# Side-chain swaps in a nanobody against a mycobacterial epoxide hydrolase domain

Target, a limonene-1,2-epoxide hydrolase domain-containing protein from Mycobacteriaceae: MKPIEGIDGIRAIFRAFLDAFSYAKLDVVTLAAEPGLVLAERIDYFTMNDGRKVELPVTGVFVVKNGEITRFTDYFDLADFERQSGFKL

Starting nanobody: QVQLQESGGGLVQAGESLRLSCAASGGKFKIAASGWFRQAPGKEREFVASINGLGRPNYAMDFVKGRFTISRDNSKNTLYLQMNSLKPEDTAVYYCAALGVSKRGGIAELSLYWGQGTQVTVSS

Here is the predicted structure of the unmutated complex.
């Protein structure tokens, strides 16, 4: 079972959320997984449309049932994100 | 926790219109983005449209362009999908989804929520 199935839909929602970024990738630092559950410590990289580079440590929880993501939650430092991105949440 | 409830599905004839609604309730949160997905029998769930907190929409490729309109009423905390000129190929269960943000002690929690789905059936 791949932990990222359905990611295209999630990416579309994230694009709408940020509206101003043109690039995203991630590096997995630590991964713990079992059937239907993934915990991932990662560093996410965005290039905002105005050229700002964001490097954001994120920890996420992914739950997958029947091939679909039923829970997706990211935790991150709010001030760090807002300072780097210029975007207020 | 956040709960999403779709409504407005049903059986219609080709060429007719439907308006789907998705009401969000529960918990303290800000909706950073929300959207609609659909799943036809035997197919994978696919993206239809999304809208961010500033009201900027994004639509899946050509098959929905010009026929579907996403909108949001912040006073009612409700997401809509207006579907015009419906075709049998639009038959699916339609799901709403929302990306919610909550904040605690300098930590942001960004979560994806799904509704239970509403059936849309378009007969020829």
């Amino acid at each position: 079972m791949k932990p990222i199935e359905g990611i295209d839909g999630i990416r579309a929602i994230f694009r709408a959320f940020l509206d101003a970024f043109s690039y995203a990738k991630l590096d997995v630092v630590t991964l713990a997984a079992e059937p239907g559950l993934v915990l991932a410590e990662r560093i996410d990289y965005f290039t905002m449309n105005d050229g700002r580079k964001v490097e954001l440590p994120v920890t996420g929880v992914f739950v997958v049932k029947n091939g679909e993501i039923t829970r997706f939650t990211d935790y991150f430092d709010l001030a760090d994100f807002e300072r780097q991105s210029g975007f207020k949440l | 926790q956040v709960q999403l409830q779709e409504s407005g599905g049903g059986l219609v004839q080709a060429g007719e219109s439907l308006r789907l609604s998705c009401a969000a309730s529960g918990g303290k949160f800000k909706i950073a983005a929300s959207g609609w997905f659909r799943q036809a029998p035997g197919k994978e769930r696919e993206f239809v449209a999304s809208i961010n907190g500033l009201g900027r929409p994004n639509y899946a490729m050509d098959f929905v362009k010009g026929r579907f309109t996403i909108s949001r009423d912040n006073s009612k905390n409700t997401l809509y999908l207006q579907m015009n000129s419906l075709k049998p190929e639009d038959t699916a269960v339609y799901y709403c989804a929302a990306l919610g943000v909550s904040k605690r002690g300098g930590i942001a929690e960004l979560s994806l929520y799904w509704g239970q789905g509403t059936q849309v059936t378009v007969s020829s």

The target site comprises a helix carrying Ile13, Phe14, Ala16 and Phe17, a strand from Phe72 to Asp77, and the nearby C-terminal loop. The nanobody's CDR3 pairs with the strand through backbone hydrogen bonds and also touches the helix, as do CDR1, CDR2 and framework residues. Numbering is sequential along each chain, not by an antibody scheme.

All structures and binding effects here are computed predictions, and none is a measurement. Each mutant is compared with the parent sequence, the best design up to that point.

## 1. Positions 110 and 112

Swapping Leu110 to Ser and Leu112 to Thr is predicted to weaken binding. Both keep their backbone hydrogen bonds, but position 110 loses its packing on target Phe14, and 112 on target Ile10 and Phe72. Small polar side chains probably leave this hydrophobic surface poorly covered.

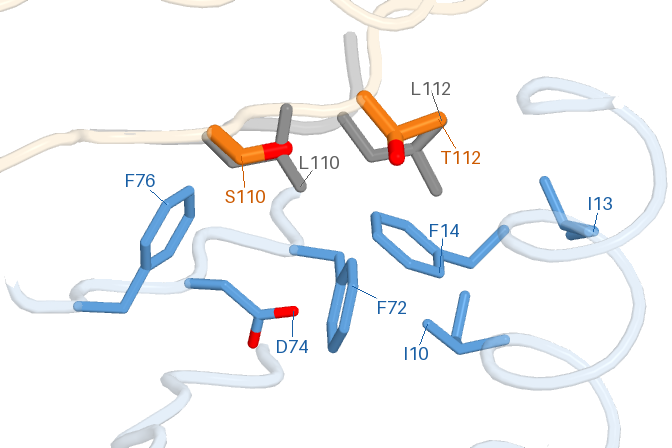
Leu110 to Ser and Leu112 to Thr near target Ile10, Phe14 and Phe72, with old side chains gray, new ones orange and target residues blue. Here and below, any dashes link polar atoms that lie close in one sampled model; the description keeps to bonds found in a majority of the models.

## 2. Positions 32 and 53

With Ala32 to Tyr and Gly53 to Phe, the mutant is predicted to bind more tightly and becomes the parent sequence. Tyr32 keeps alanine's contact with target Phe17 and adds Phe87 and Leu89. Phe53 reaches target Ala20 and Phe87, where glycine had no steady contact. Both rings plausibly help by burying nonpolar surface.

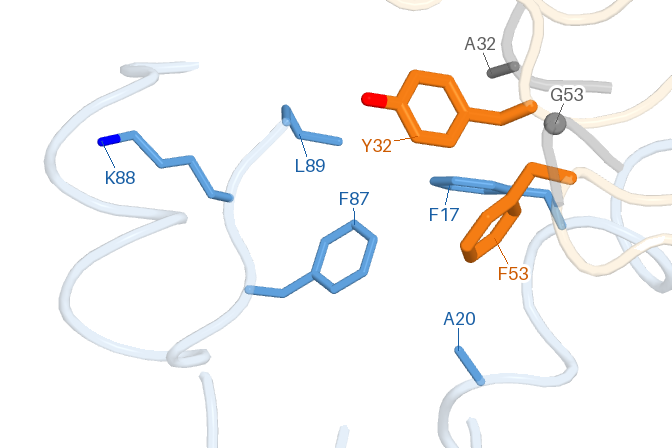
Ala32 to Tyr and Gly53 to Phe beside target Phe17, Ala20, Phe87 and Leu89.

## 3. Positions 32 and 103

The predicted effect of Tyr32 to His with Lys103 to Tyr is negative. His32 holds target Phe17 but loses Phe87 and Leu89. Tyr103 still lies against target Leu78 but lacks lysine's hydrogen bond to the Leu89 backbone. Either loss of grip on the C-terminal loop could matter.

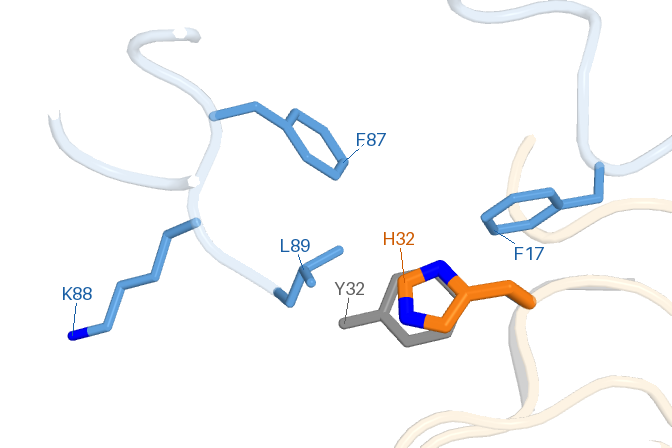
Tyr32 to His near target Phe17, Phe87 and Leu89.

## 4. Positions 111 and 112

Ser111 to Thr with Leu112 to Phe leaves predicted binding about unchanged, and the parent sequence stays. Threonine preserves the hydrogen bond to target Thr73. Phe112 adds target Gly9 and Ile13 to leucine's contacts, but the nanobody's Arg45 and Trp114 lose contacts, possibly offsetting the gain.

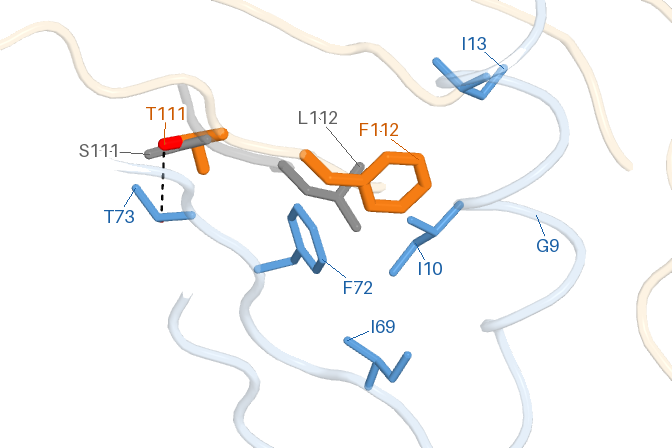
Ser111 to Thr and Leu112 to Phe near target Gly9, Ile10, Ile13, Phe72 and Thr73.

## 5. Positions 32, 52 and 111

Combining Tyr32 to Leu, Asn52 to Met and Ser111 to Leu makes the nanobody much less likely to bind, by the model. The pose shifts, and Leu32 retains only target Leu89. Met52 and Leu111 cannot make their predecessors' side-chain hydrogen bonds to target Ala16 and Thr73, which may have helped position the nanobody.

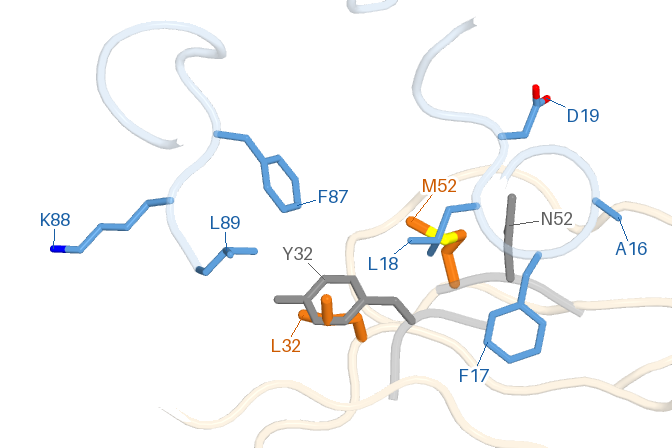
Tyr32 to Leu and Asn52 to Met near target Ala16, Phe17, Leu18 and Leu89.

## 6. Positions 53 and 110

For Phe53 to Asp with Leu110 to Asp, the predicted effect is strongly negative. The model cannot place this mutant reliably, so its contacts are unknown. The original side chains lie against target Ala20, Phe87 and Phe17, where burying carboxylates would probably be costly.

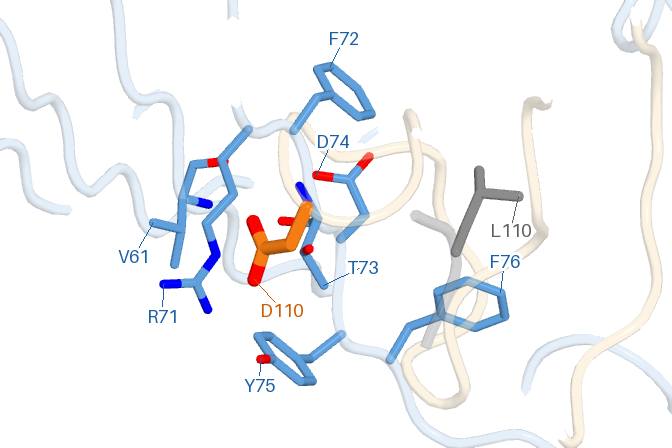
Leu110 to Asp, overlaid on the parent sequence's pose, near target Phe72, Asp74 and Phe76.

## 7. Positions 103, 106 and 110

The mutant with Lys103 to Arg, Gly106 to Tyr and Leu110 to Met is predicted to bind more weakly. Arg103 trades the hydrogen bond to target Leu89 for a salt bridge with Glu82, and Met110 moves from target Phe17 toward Phe72, Asp74 and Phe76. Tyr106 only grazes the target and loses the backbone bond to Leu78, which may outweigh the new contacts.

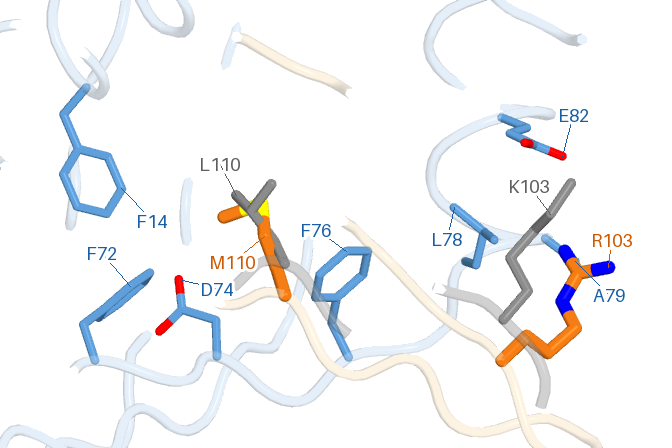
Lys103 to Arg and Leu110 to Met near target Phe72, Phe76, Leu78 and Glu82.

## 8. Positions 99 and 111

Leu99 to Val with Ser111 to Met lowers predicted affinity. The shorter valine keeps target Ile13 and Phe14 but misses Phe17. Methionine touches target Thr73 without serine's hydrogen bond. Reach at 99, a hydroxyl at 111, or both may be needed.

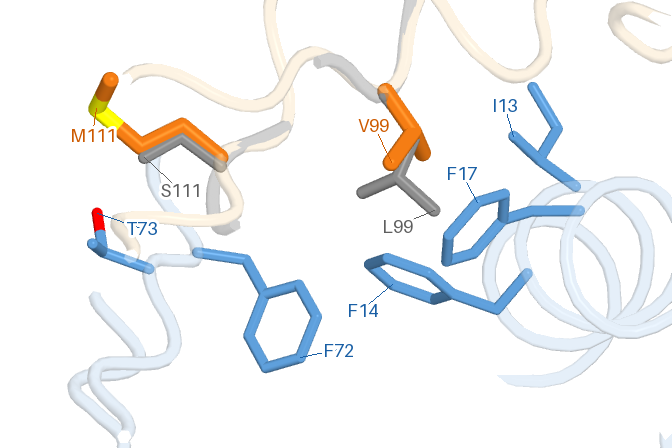
Leu99 to Val and Ser111 to Met near target Ile13, Phe14, Phe17 and Thr73.

## 9. Positions 56 and 108

Arg56 to Ile with Ala108 to Gly is about neutral in the model and is not kept. The salt bridge to target Asp19 disappears, as does alanine's packing on target Phe76 and Leu78, while Gly108 keeps the backbone bond to Phe76. Neither original side chain appears essential.

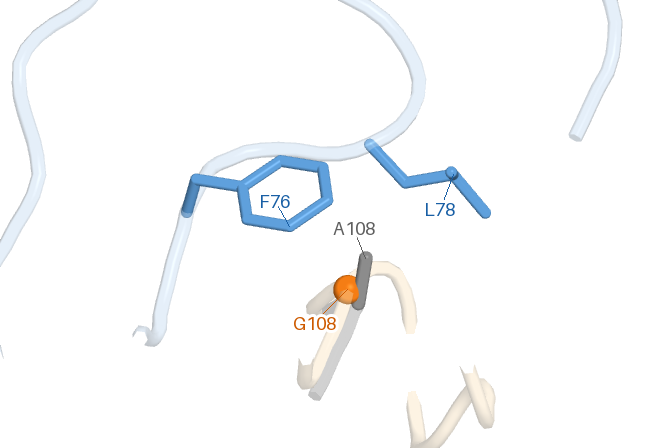
Ala108 to Gly beside target Phe76 and Leu78.

## 10. Positions 33 and 110

Predicted binding is far weaker after swapping Ala33 to Ile and Leu110 to Tyr. Tyr110 keeps leucine's contacts, but Ile33 loses target Ile13, and the nanobody's Asn52 lets go of target Ala16. The added bulk may prevent close seating against the helix.

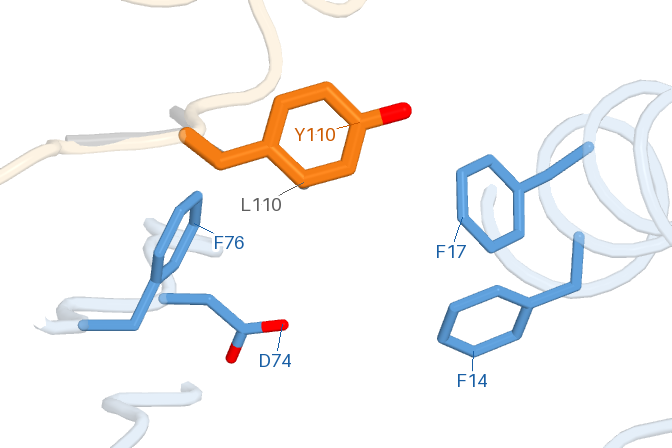
Leu110 to Tyr near target Phe14, Phe17, Asp74 and Phe76.

## 11. Positions 101 and 112

Val101 to Leu with Leu112 to Trp has a negative predicted effect. Position 101 still touches target Leu89, and tryptophan adds target Ile13 and Phe14, while the nanobody's Tyr32 loses target Phe87. The contacts offer no clear explanation, though tryptophan may be too large here.

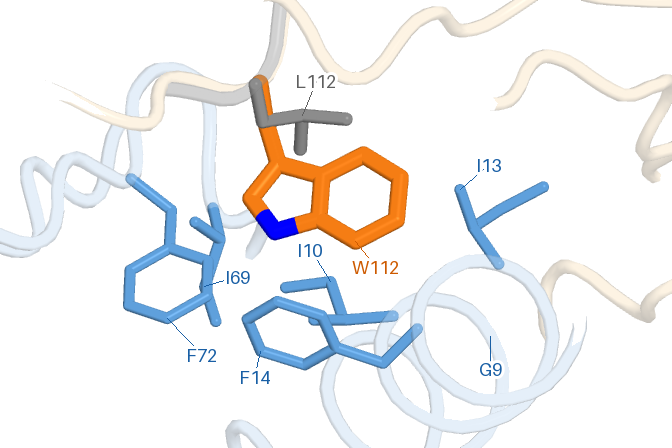
Leu112 to Trp among target Ile10, Ile13, Phe14 and Phe72.

## 12. Positions 58, 108 and 112

Together, Asn58 to Arg, Ala108 to Gly and Leu112 to Phe are predicted to tighten binding, and all three pass into the parent sequence. Where asparagine had no steady contact, Arg58 forms a salt bridge with target Asp19 and lies against Arg15 despite their like charges. Gly108 keeps only its backbone bond, and Phe112 again adds target Gly9 and Ile13. Those two swaps appeared in neutral mutants, which points to Arg58 without isolating it.

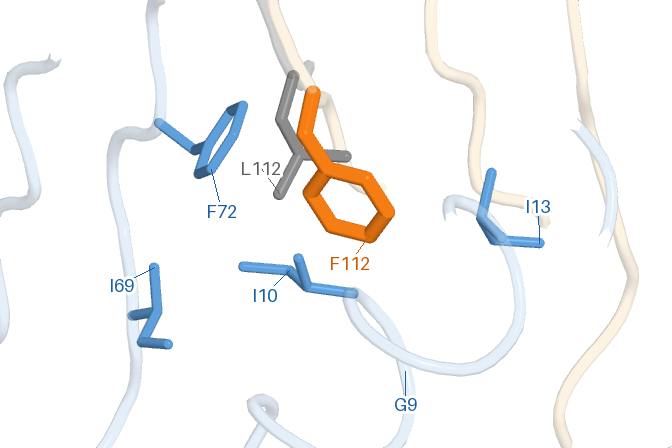
Leu112 to Phe among target Gly9, Ile10, Ile13 and Phe72.

## 13. Positions 32 and 106

Tyr32 to Leu with Gly106 to Lys makes little predicted difference, so the parent sequence is retained. Leu32 keeps only target Phe17, while Lys106 preserves the backbone bond to target Leu78. The nanobody's Lys30 gains a hydrogen bond to target Lys88, perhaps compensating. Position 32 apparently need not be aromatic.

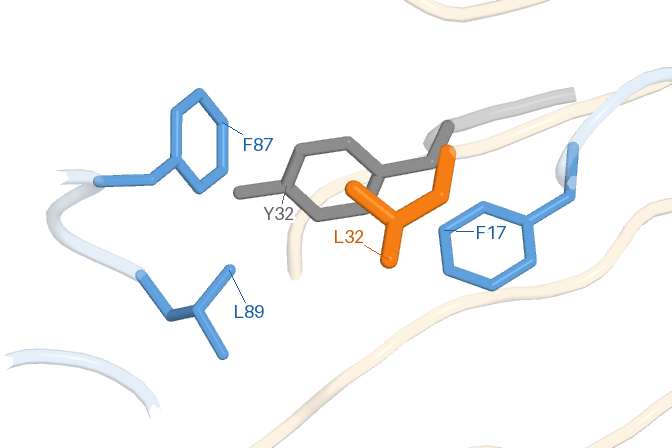
Tyr32 to Leu near target Phe17, Phe87 and Leu89.

## 14. Positions 35 and 107

By the model, Gly35 to Ser with Ile107 to Ala makes binding much less likely. Ala107 loses isoleucine's packing on target Tyr75. Ser35 presses on target Ile13, which glycine only brushed, and the nanobody's Phe37 loses that contact. Crowding at 35 and a gap at 107 are both plausible causes.

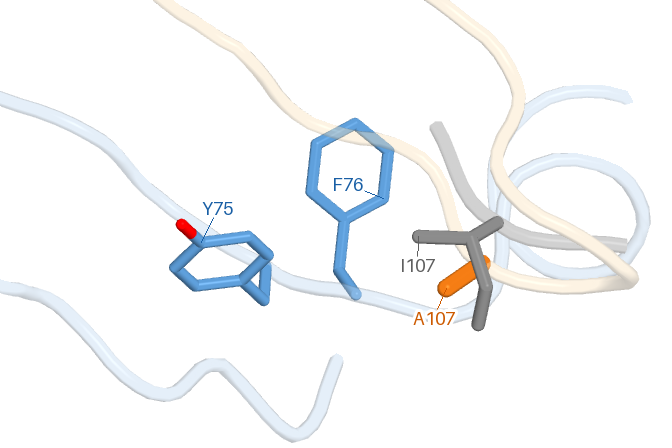
Ile107 to Ala beside target Tyr75 and Phe76.

## 15. Positions 35, 106 and 110

The mutant carrying Gly35 to Arg, Gly106 to Arg and Leu110 to Gly is predicted to bind far more weakly. Backbone bonds at 106 and 110 survive, but Gly110 cannot pack on target Phe14. Arg35 reaches target Ala16 and Asp19 in a shifted pose, suggesting that it does not fit in the original one.

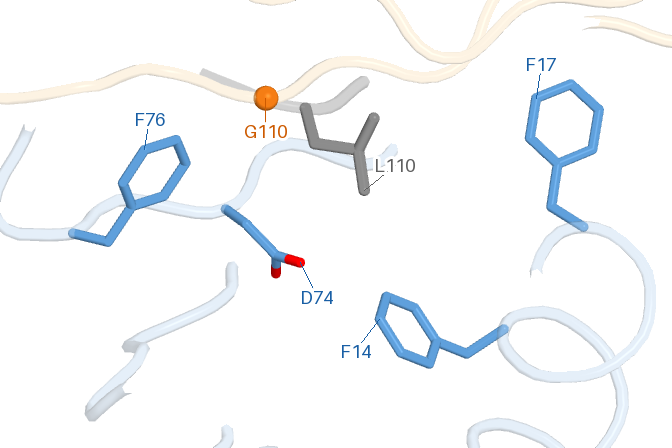
Leu110 to Gly near target Phe14, Phe17, Asp74 and Phe76.

## 16. Positions 105 and 107

With Gly105 to Pro and Ile107 to Pro, the predicted effect is negative. Position 105 still has no steady contact, and Pro107 only skims target Tyr75. The nanobody's Val101 and Lys103 both release target Leu89, so the rigid prolines may reshape CDR3.

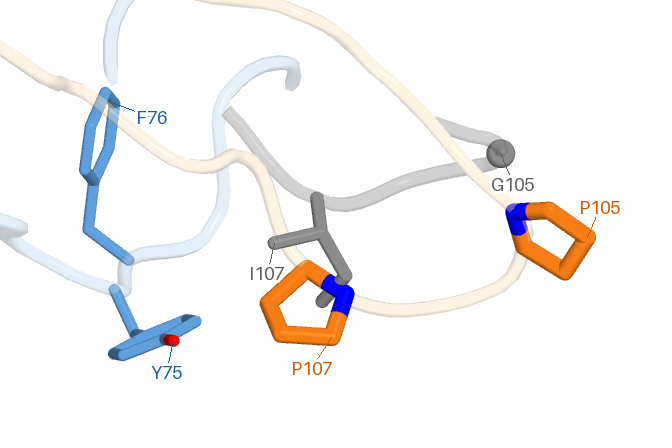
Gly105 to Pro and Ile107 to Pro near target Tyr75 and Phe76.

## 17. Positions 33, 58 and 99

Swapping Ala33 to Leu, Arg58 to Asn and Leu99 to Ile sharply reduces predicted affinity. Leu33 loses nearly all of alanine's helix packing, Asn58 gives up the salt bridge to target Asp19, and Ile99 loses target Phe14. As in mutant 10, a larger residue at 33 accompanies the loss of Asn52's hold on target Ala16, again suggesting crowding.

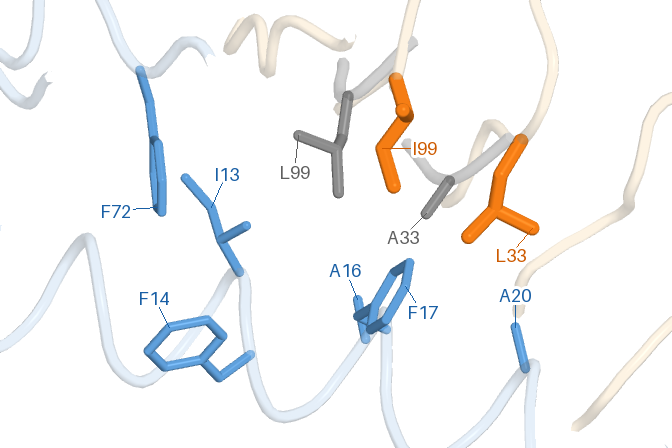
Ala33 to Leu and Leu99 to Ile near target Ile13, Phe14, Ala16 and Phe17.

## 18. Positions 32 and 107

With Tyr32 to Met and Ile107 to Thr, the nanobody is more likely to bind, by the model, and both swaps are kept. Met32 retains target Phe17 and Leu89 but loses Phe87. Thr107, beta-branched like isoleucine, still rests on target Tyr75. The nanobody's Lys30 gains a backbone contact with target Lys88, but that also occurred in neutral mutant 13, so the contacts do not fully explain the improvement.

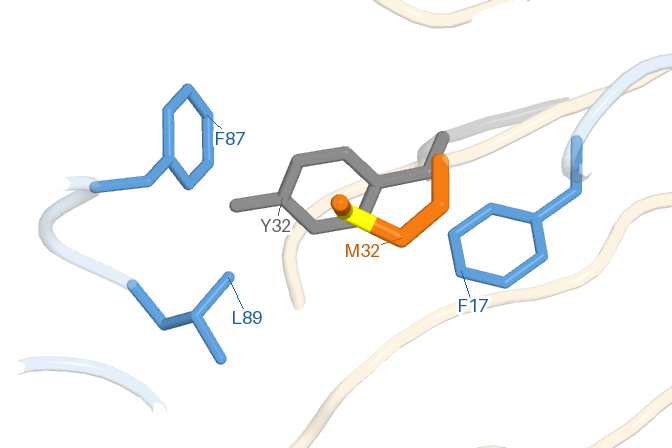
Tyr32 to Met near target Phe17, Phe87 and Leu89.

## Final design and target preferences

Mutant 18 is the best overall, with a confidently modelled interface and much tighter predicted binding than the start. It carries Met32, Phe53, Arg58, Thr107, Gly108 and Phe112.

Final nanobody: QVQLQESGGGLVQAGESLRLSCAASGGKFKIMASGWFRQAPGKEREFVASINFLGRPRYAMDFVKGRFTISRDNSKNTLYLQMNSLKPEDTAVYYCAALGVSKRGGTGELSFYWGQGTQVTVSS

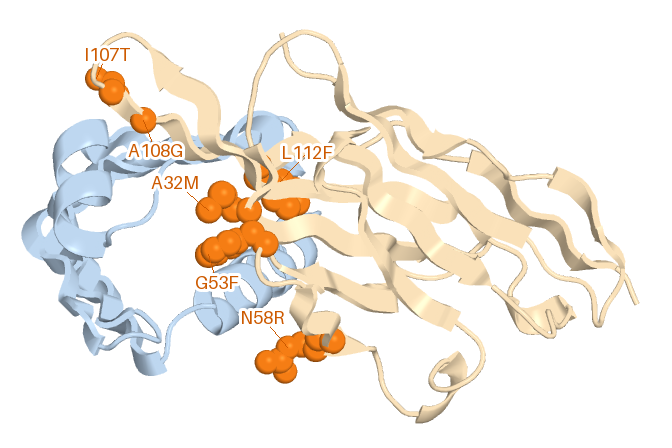
The final complex, with the target pale blue, the nanobody pale orange and side chains that differ from the start as orange spheres.

Because the swaps came in groups, individual preferences are inferences. The predictions favor a CDR3 whose backbone pairs with target Leu78, Phe76, Asp74 and Phe72 through nanobody positions 106, 108, 110 and 112. Along it, they favor a beta-branched residue at 107, leucine at 110, a small hydroxyl side chain at 111, and phenylalanine or leucine at 112.

Over the target's helix and C-terminal loop, they favor hydrophobic cover from Leu99, Phe53 and methionine or tyrosine at 32. The preferred polar contacts run from nanobody Asn52, Arg58 and Lys103 to target Ala16, Asp19 and Leu89, respectively.

The predictions argue against enlarging nanobody Ala33 or Gly35, placing charged or small polar residues on the hydrophobic patches, using tryptophan at 112, or introducing prolines at 105 and 107.